Mutating an antibody Fv against a Mor domain protein

The target was the Mor transcription activator domain-containing protein from Bacillota.

Target sequence: MNYINATKVLPKELINEIQQYITGDYLYIPVKNKRQPWGAKTGSKSLLMKRNQQIYTAFLAGTSIKKLAKQFFLSESSIRKILTSFEN

Starting Fv, numbered sequentially along each chain: VH: EVQLVESGGGVVQPGGSLRLSCVASGFSISGYGMNWVRQAPGKGLEWVAFVRQDGSRKYYAESVRGRFTISRDDSKNTVFLQMDSLRPEDTAIYYCAKLEVEQVGLLFLLALVHWGQGTLVTVSS VL: QSALTQPASVSGSPGQSITISCTGTSSDLGRYSIVSWYRQHPGEAPKAIIFDVSYRPSGISNRFSGSKFGNTASLTISGLQAEDEADYYCAALTSRARYLFGGGTKVTVL

Predicted starting complex, target first:
């Protein structure tokens, strides 16, 4: 197994997006798998906190709870719990 | 051209009330969350209030909770800030600002992009 | 009071780079808080220059860049010009439905 410098293979814009989540570290990118939801394999509490902030940001922009549930593969009940945690 | 124009500022005694208006042109506010941000003379920015695009959520800074009320009338393309029980520390320029959220890749990015020129509120005895 | 701490002033000579820090708590600017930067010239309304840590909207010079490490976000202005003389504010969307501004940093071009 070999490590590849992201600057050798990825566009700068994509590197900038990735750097919102992880910087100066190693990242495993799994083979294509339609059943691997974002964040599921890593299970990191840090990634879940970032996801929840993204859900809240989209909600402030006017995205409905129903659409958020679809976009993030969560129940509407789970979306409501997440939003309530930011409103407290 | 996107514009936000605040009005309704003035001089008022402590305990008094004022109602600020923010009229938008060049876009419809019906699609966007709207904010009030204030700046006391010689001081920094302080977020005051937010109303979601459908009115389903209103949030306030703790310093104004219970005294200020944000509202919107999308048919008039206008946002309001009702300010009651005014205090000298409420003296500031009040800006109306449009919430912008962009999606870049997997990220939702948030900032207050379009601002009005502000309206001055002075609370003094 | 603001929970986001910025230096009161930063100065630099034309052509140099300067960096403005913005430090908060883990609940305000922890690894996952959204951070924006605003520039305000005297007598004008603020203008957004950086979305969410590092994204620069179209129309903003590539001399402006943002970053974040831990509880500290940073704005870097490279190739400093006279027009960069202004007040700069960080802001964050916090976990308590609050949008918090930093205290502001006055940038002086020497």
């Amino acid at each position: 197994m070999n490590y590849i410098n992201a600057t050798k293979v990825l566009p700068k814009e994509l590197i900038n997006e990735i750097q919102q989540y992880i910087t100066g570290d190693y990242l495993y990118i799994p083979v294509k798998n339609k059943r691997q939801p974002w964040g599921a394999k890593t299970g990191s509490k840090s990634l879940l906190m970032k996801r929840n902030q993204q859900i809240y940001t989209a909600f402030l922009a006017g995205t409905s709870i129903k659409k958020l549930a679809k976009q993030f593969f969560l129940s509407e009940s789970s979306i409501r719990k997440i939003l309530t945690s930011f409103e407290n | 051209e996107v514009q936000l124009v605040e009005s309704g500022g003035g001089v008022v005694q402590p305990g008094g009330s004022l109602r600020l208006s923010c009229v938008a042109s060049g876009f419809s506010i019906s699609g966007y969350g709207m904010n009030w941000v204030r700046q006391a003379p010689g001081k920094g920015l302080e977020w005051v209030a937010f109303v979601r695009q459908d009115g389903s959520r209103k949030y306030y800074a703790e310093s104004v909770r219970g005294r200020f009320t944000i509202s919107r009338d999308d048919s008039k393309n206008t946002v309001f800030l009702q300010m009651d029980s005014l205090r000298p520390e409420d003296t500031a320029i009040y800006y109306c600002a449009k919430l912008e959220v962009e999606q870049v890749g997997l990220l939702f990015l948030l900032a207050l992009v379009h601002w009005g020129q502000g309206t001055l509120v002075t609370v003094s005895s | 009071q603001s929970a986001l701490t910025q230096p009161a002033s930063v100065s630099g000579s034309p052509g140099q780079s300067i960096t403005i820090s913005c430090t908060g708590t883990s609940s305000d600017l922890g690894r996952y808080s959204i951070v924006s930067w605003y520039r305000q010239h005297p007598g004008e309304a603020p203008k957004a220059i950086i979305f969410d840590v590092s994204y620069r909207p179209s129309g903003i010079s590539n001399r402006f860049s943002g970053s974040k490490f831990g509880n500290t976000a940073s704005l870097t202005i490279s190739g400093l010009q006279a027009e960069d003389e202004a007040d700069y504010y960080c802001a964050a969307l916090t976990s308590r439905a609050r949008y918090l501004f930093g205290g502001g940093t006055k940038v002086t071009v020497l």

None of these antibodies was made or assayed; all structures and binding effects are predictions.

Round 1. Heavy R52L + light A97P. Heavy Arg52 hydrogen-bonded to the backbone of target Phe59, Gly62 and Thr63, while light Ala97 touched target Tyr56 and bonded backbone to backbone with Phe86. The pair was predicted to impair binding and was dropped. No reliable pose emerged. Leucine lacks arginine's side-chain donors and proline lacks a backbone NH, so either could have broken hydrogen bonds.

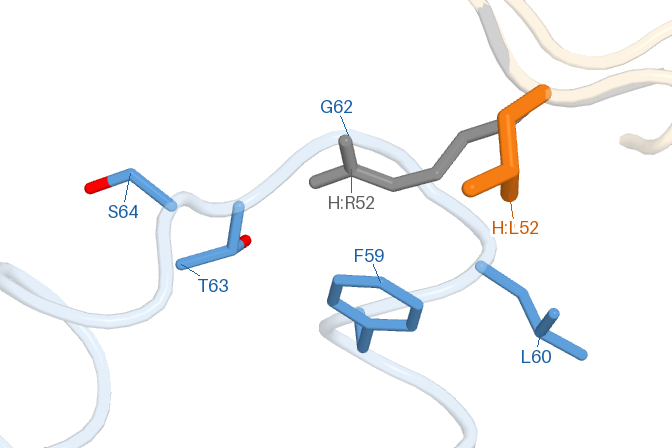
Heavy R52L overlaid on the parent's pose near target Phe59, Gly62 and Thr63, with the old side chain gray, the new one orange and target residues blue. The close-ups each come from a single predicted structure, whose polar contacts are dashed; some don't hold up in repeat predictions, and the text doesn't count them.

Round 2. Light R31V + light Y32E. Arg31 had no lasting target contact, and Tyr32 lay against target Ser46 and Lys50. The predicted effect was neutral, so the starting design remained the parent. Val31 grazed target Ser46 and Lys50, Glu32 met Met49 and Lys50, and light Ile34 reached target Gln53. This part of CDR-L1 seemed to accept varied chemistry.

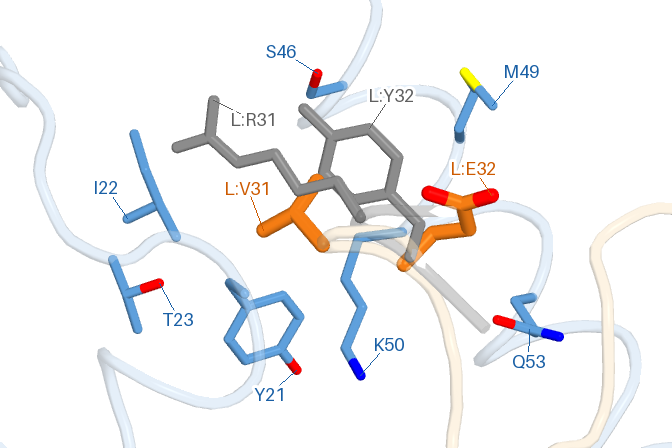
Light R31V + Y32E beside target Ser46, Met49, Lys50 and Gln53.

Round 3. Heavy L99R + light Y32R. Heavy Leu99 rested on target Leu60, and light Tyr32 on target Ser46 and Lys50. The variant came out behind in the prediction and was set aside. Its placement was uncertain. A charge against nonpolar target Leu60 may have been costly, as may an arginine near Lys50.

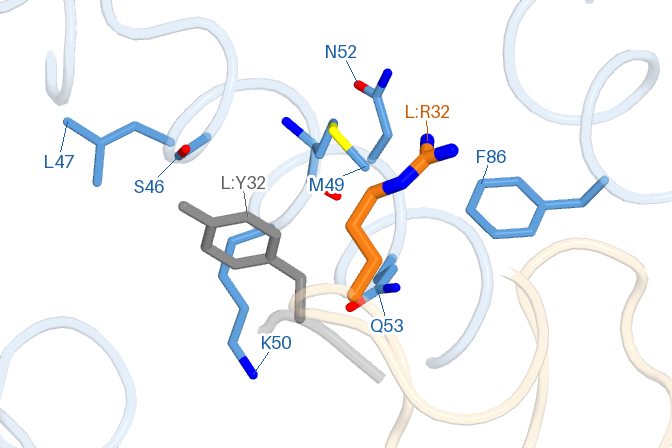
Light Y32R overlaid on the parent's pose near target Ser46, Met49 and Lys50.

Round 4. Heavy L99Y + light Y32Q. Uncharged residues replaced the same leucine on target Leu60 and tyrosine on target Ser46 and Lys50. This was predicted to be harmful, and the parent stayed. No dependable complex was obtained. Since light position 32 had accepted glutamate, crowding by the larger heavy Tyr99 was a plausible cause.

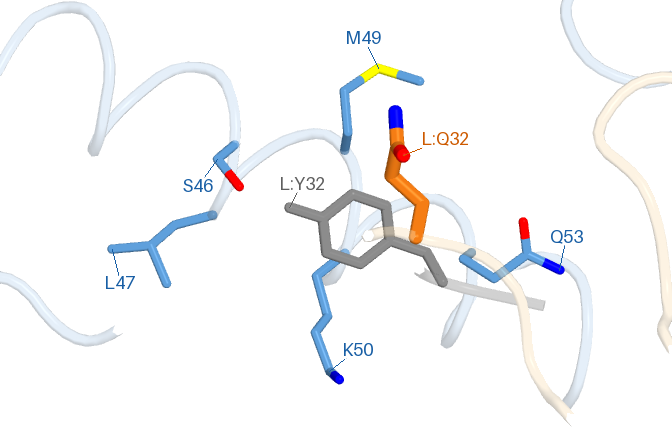
Light Y32Q beside target Ser46, Met49, Lys50 and Gln53.

Round 5. Heavy Y59A + light Y32K. Heavy Tyr59 touched target Leu60 and hydrogen-bonded to Glu87; light Tyr32 lay on target Ser46 and Lys50. The predicted effect was negative, and neither mutation was kept. The pose was unresolved. Alanine would give up both ring and hydroxyl, while lysine might repel target Lys50.

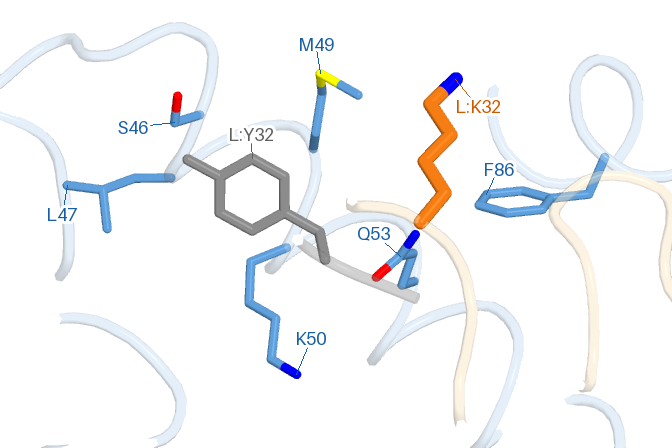
Light Y32K overlaid on the parent's pose near target Ser46, Met49 and Lys50.

Round 6. Light S33N. The backbone of Ser33, in CDR-L1, hydrogen-bonded to target Gln53. The mutation was predicted to improve binding and entered the parent. Asn33 kept that bond, but the pose shifted: light Tyr32 left target Ser46 and Lys50 for Phe86, and light Ile34 loosened from target Thr57. The benefit may have come from this reseating, since asparagine added no contact itself.

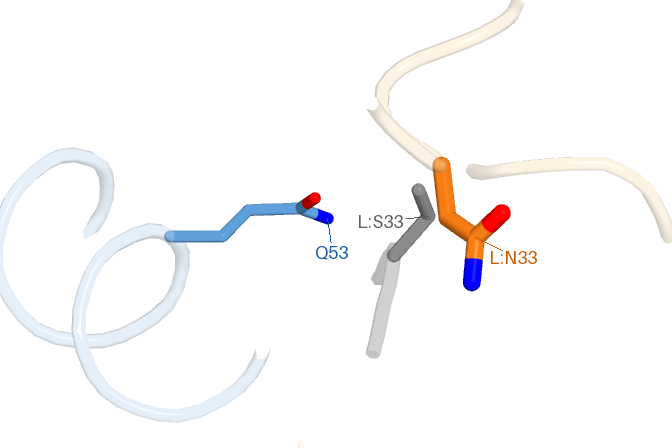
Light S33N beside target Gln53.

Round 7. Light Y32H + light T94A. Tyr32 now sat against target Met49 and Phe86, and Thr94 in CDR-L3 brushed that same phenylalanine. The pair came out ahead in the prediction and was carried forward. His32 only grazed target Gln53, and Ala94 stayed marginal. Light Arg31 gained a backbone hydrogen bond to target Gln53 and light Leu93 met target Leu60, while light Ala97 lost target Glu87. The gain was probably indirect and could belong to either mutation.

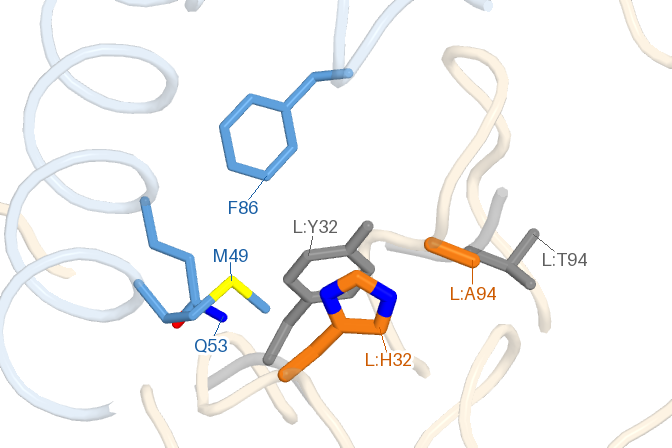
Light Y32H + T94A with target Met49, Gln53 and Phe86.

Round 8. Heavy R52S + light D52N. Heavy Arg52 held the target backbone at Phe59, Gly62 and Thr63, whereas light Asp52 hardly reached target Gln54. The mutations were predicted to impair binding severely and were discarded. No trustworthy pose resulted. Serine was probably too short to replace arginine's hydrogen bonds at the end of the target helix.

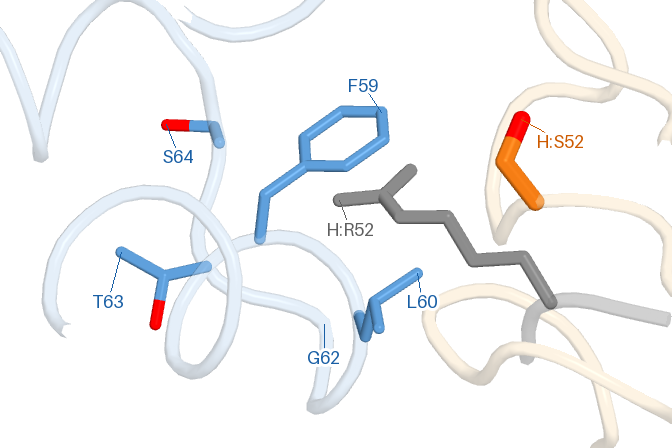
Heavy R52S beside target Phe59, Gly62 and Thr63.

Round 9. Heavy L106D + light N33W. Heavy Leu106 in CDR-H3 leaned on target Leu14, and the backbone of light Asn33 bonded to target Gln53. The predicted effect was strongly negative, leaving the parent in place. The Fv could not be placed reliably. A carboxylate beside a nonpolar leucine, or a bulky indole in CDR-L1, could have been responsible.

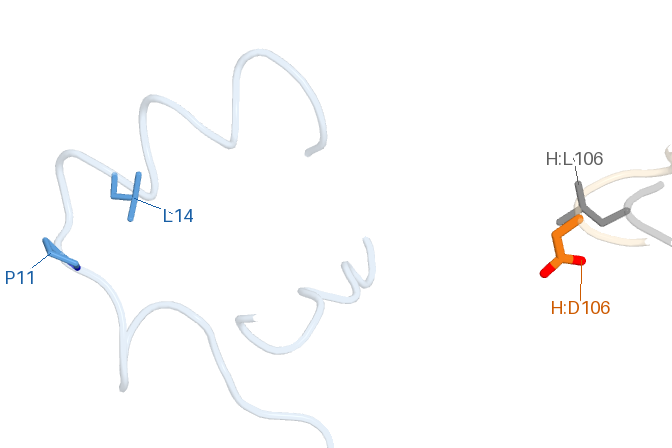
Heavy L106D beside target Pro11 and Leu14.

Round 10. Heavy L99M + light L93K. Both leucines contacted target Leu60, and light Leu93 also touched target Tyr56. The variant fell far behind in the prediction and was dropped. Heavy Met99 still reached target Leu60, but light Lys93 kept only target Tyr56. That pointed to the lysine, a charge in a hydrophobic patch, although it was not tried alone.

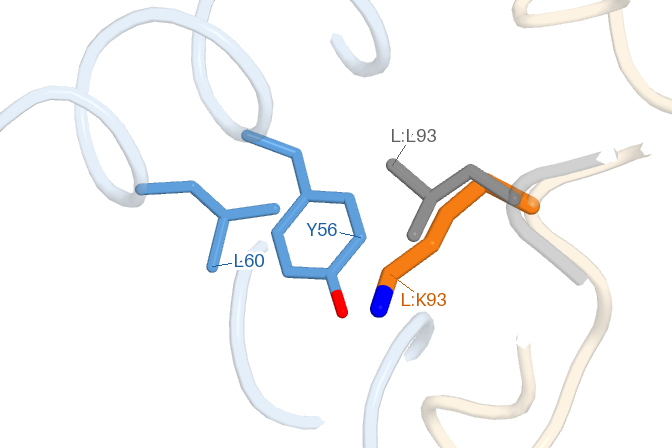
Light L93K beside target Tyr56 and Leu60.

Round 11. Heavy G31R + heavy R52L. Gly31 in CDR-H1 skimmed target Ala61, and Arg52 bonded to the backbone of target Phe59, Gly62 and Thr63. Predicted to be very harmful, the pair was rejected. The binding mode was undetermined. Every variant lacking heavy Arg52 had fallen behind, suggesting that its hydrogen bonds mattered, though each carried another mutation.

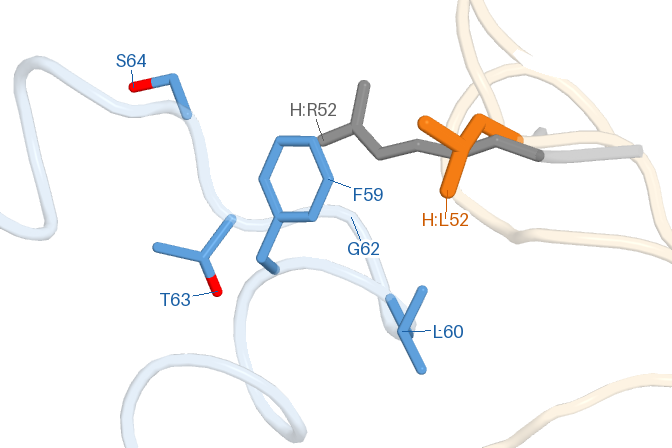
Heavy R52L with target Phe59, Gly62 and Thr63.

Round 12. Light A97D. Ala97 in CDR-L3 shared a main-chain hydrogen bond with target Phe86. This mutation was predicted to impair binding greatly and was not kept. No clear pose was found. Aspartate could in principle make the same bond, so its extra bulk or repulsion from nearby target Glu87 was the likelier problem.

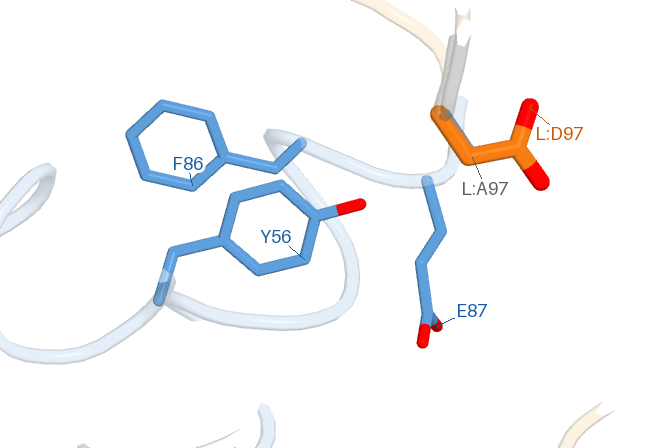
Light A97D overlaid on the parent's pose near target Tyr56, Phe86 and Glu87.

Round 13. Heavy F50D + heavy F108Y. Phe50 covered target Leu60; Phe108 lay across target Thr57 and Ala58, with its backbone bonded to Gln54. The prediction put this variant far behind, so the parent stood. Its geometry remained uncertain. Trading a ring for a charge beside target Leu60 seemed more disruptive than adding a hydroxyl, but the effects were not separated.

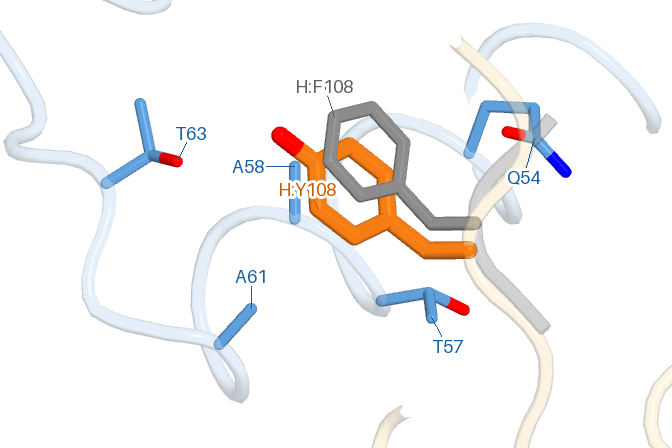
Heavy F108Y beside target Gln54, Thr57 and Ala58.

Round 14. Heavy L106G + light I34T. Heavy Leu106 rested on target Leu14, and light Ile34 lightly touched target Gln53 and Thr57. The pair was predicted to be helpful and joined the parent. Gly106 skimmed target Pro11, Glu13, Leu14 and Gln54, while Thr34 settled against target Gln53, which lost its bond to light Arg31. Heavy Phe108 gained target Gln54 and Phe72. Smaller side chains may have let the loops fit more closely.

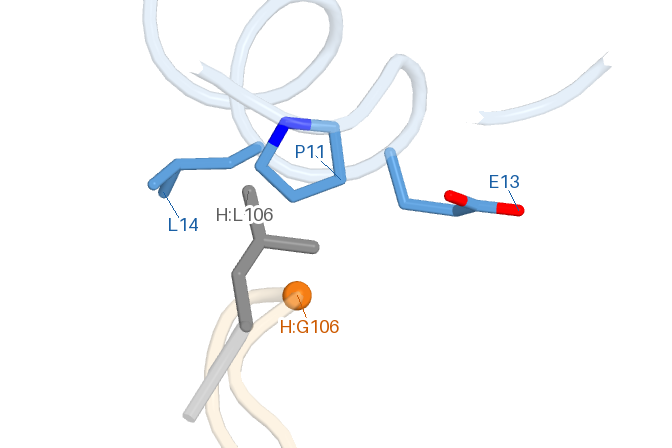
Heavy L106G beside target Pro11, Glu13 and Leu14.

Round 15. Light H32Y + light N33S. Both restored starting residues. In this parent, His32 pressed against target Gln53 and hydrogen-bonded to it, while Asn33 grazed target Lys50 and Gln53. The predicted effect was negative, and the parent was retained. The pose moved, putting Tyr32 on target Ser46 and Met49 and leaving Ser33 loosely by target Gln53. Light Arg96 and heavy Tyr59 gained contacts, but light Thr34, heavy Phe108 and heavy Arg57 lost packing against target Gln53, Gln54 and Glu87, respectively. Those losses may have outweighed the gains.

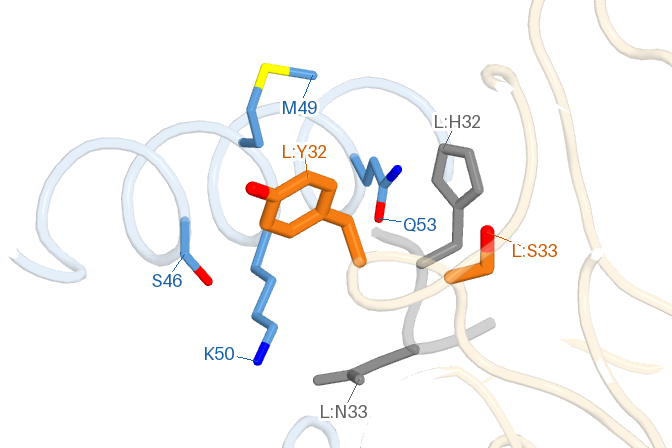
Light H32Y + N33S near target Ser46, Met49, Lys50 and Gln53, with the parent overlaid on the new pose.

Round 16. Heavy E102K + light H32Y. Heavy Glu102 in CDR-H3 had no persistent target contact, and light His32 touched and hydrogen-bonded to target Gln53. The variant came out ahead in the prediction and became the parent. Tyr32 spanned target Met49, Gln53 and Phe86; light Arg31 gained target Met49, and light Ala97 target Glu87. Packing was lost between heavy Arg57 and target Glu87, and between light Phe69 and target Gln36. Tyrosine may have fitted better with light Asn33 retained. Heavy Lys102 stayed unengaged, so contacts did not explain any contribution it made.

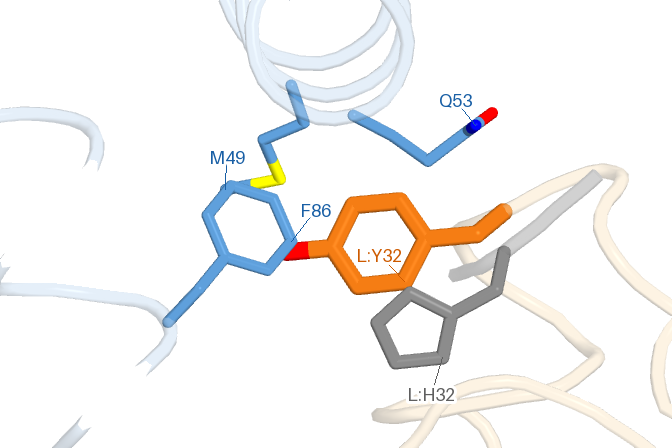
Light H32Y beside target Met49, Gln53 and Phe86.

The round 16 design was the best overall, far ahead of the start in the prediction and with a confidently modelled interface. It carried heavy E102K + L106G and light S33N + I34T + T94A.

Final sequence: VH: EVQLVESGGGVVQPGGSLRLSCVASGFSISGYGMNWVRQAPGKGLEWVAFVRQDGSRKYYAESVRGRFTISRDDSKNTVFLQMDSLRPEDTAIYYCAKLEVKQVGGLFLLALVHWGQGTLVTVSS VL: QSALTQPASVSGSPGQSITISCTGTSSDLGRYNTVSWYRQHPGEAPKAIIFDVSYRPSGISNRFSGSKFGNTASLTISGLQAEDEADYYCAALASRARYLFGGGTKVTVL

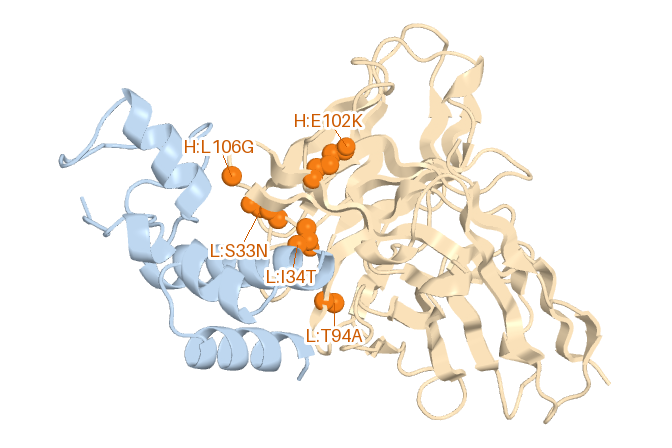
The final complex, with the target pale blue, the binder pale orange and side chains that differ from the start as orange spheres.

The predictions favored a hydrophobic cluster around target Leu60, formed by heavy Phe50, heavy Leu99 and light Leu93. Beside it, they favored a long hydrogen-bond donor, heavy Arg52, for the target backbone at Phe59, Gly62 and Thr63. Target Glu87 took a salt bridge from heavy Arg57 and a hydrogen bond from heavy Tyr59, with small, uncharged light Ala97 alongside. Aromatic heavy Phe108 covered target Gln54, Thr57, Ala58 and Phe72.

Predicted gains came around this core: asparagine at light 33 and, only as pairs, small residues at heavy 106 and light 34, light Ala94 with His32, and later light Tyr32 with heavy Lys102. The predictions argued against aspartate at light 97 and, less directly because those mutations were paired, against shortening heavy Arg52 or Tyr59 and placing charge or extra bulk against target Leu60.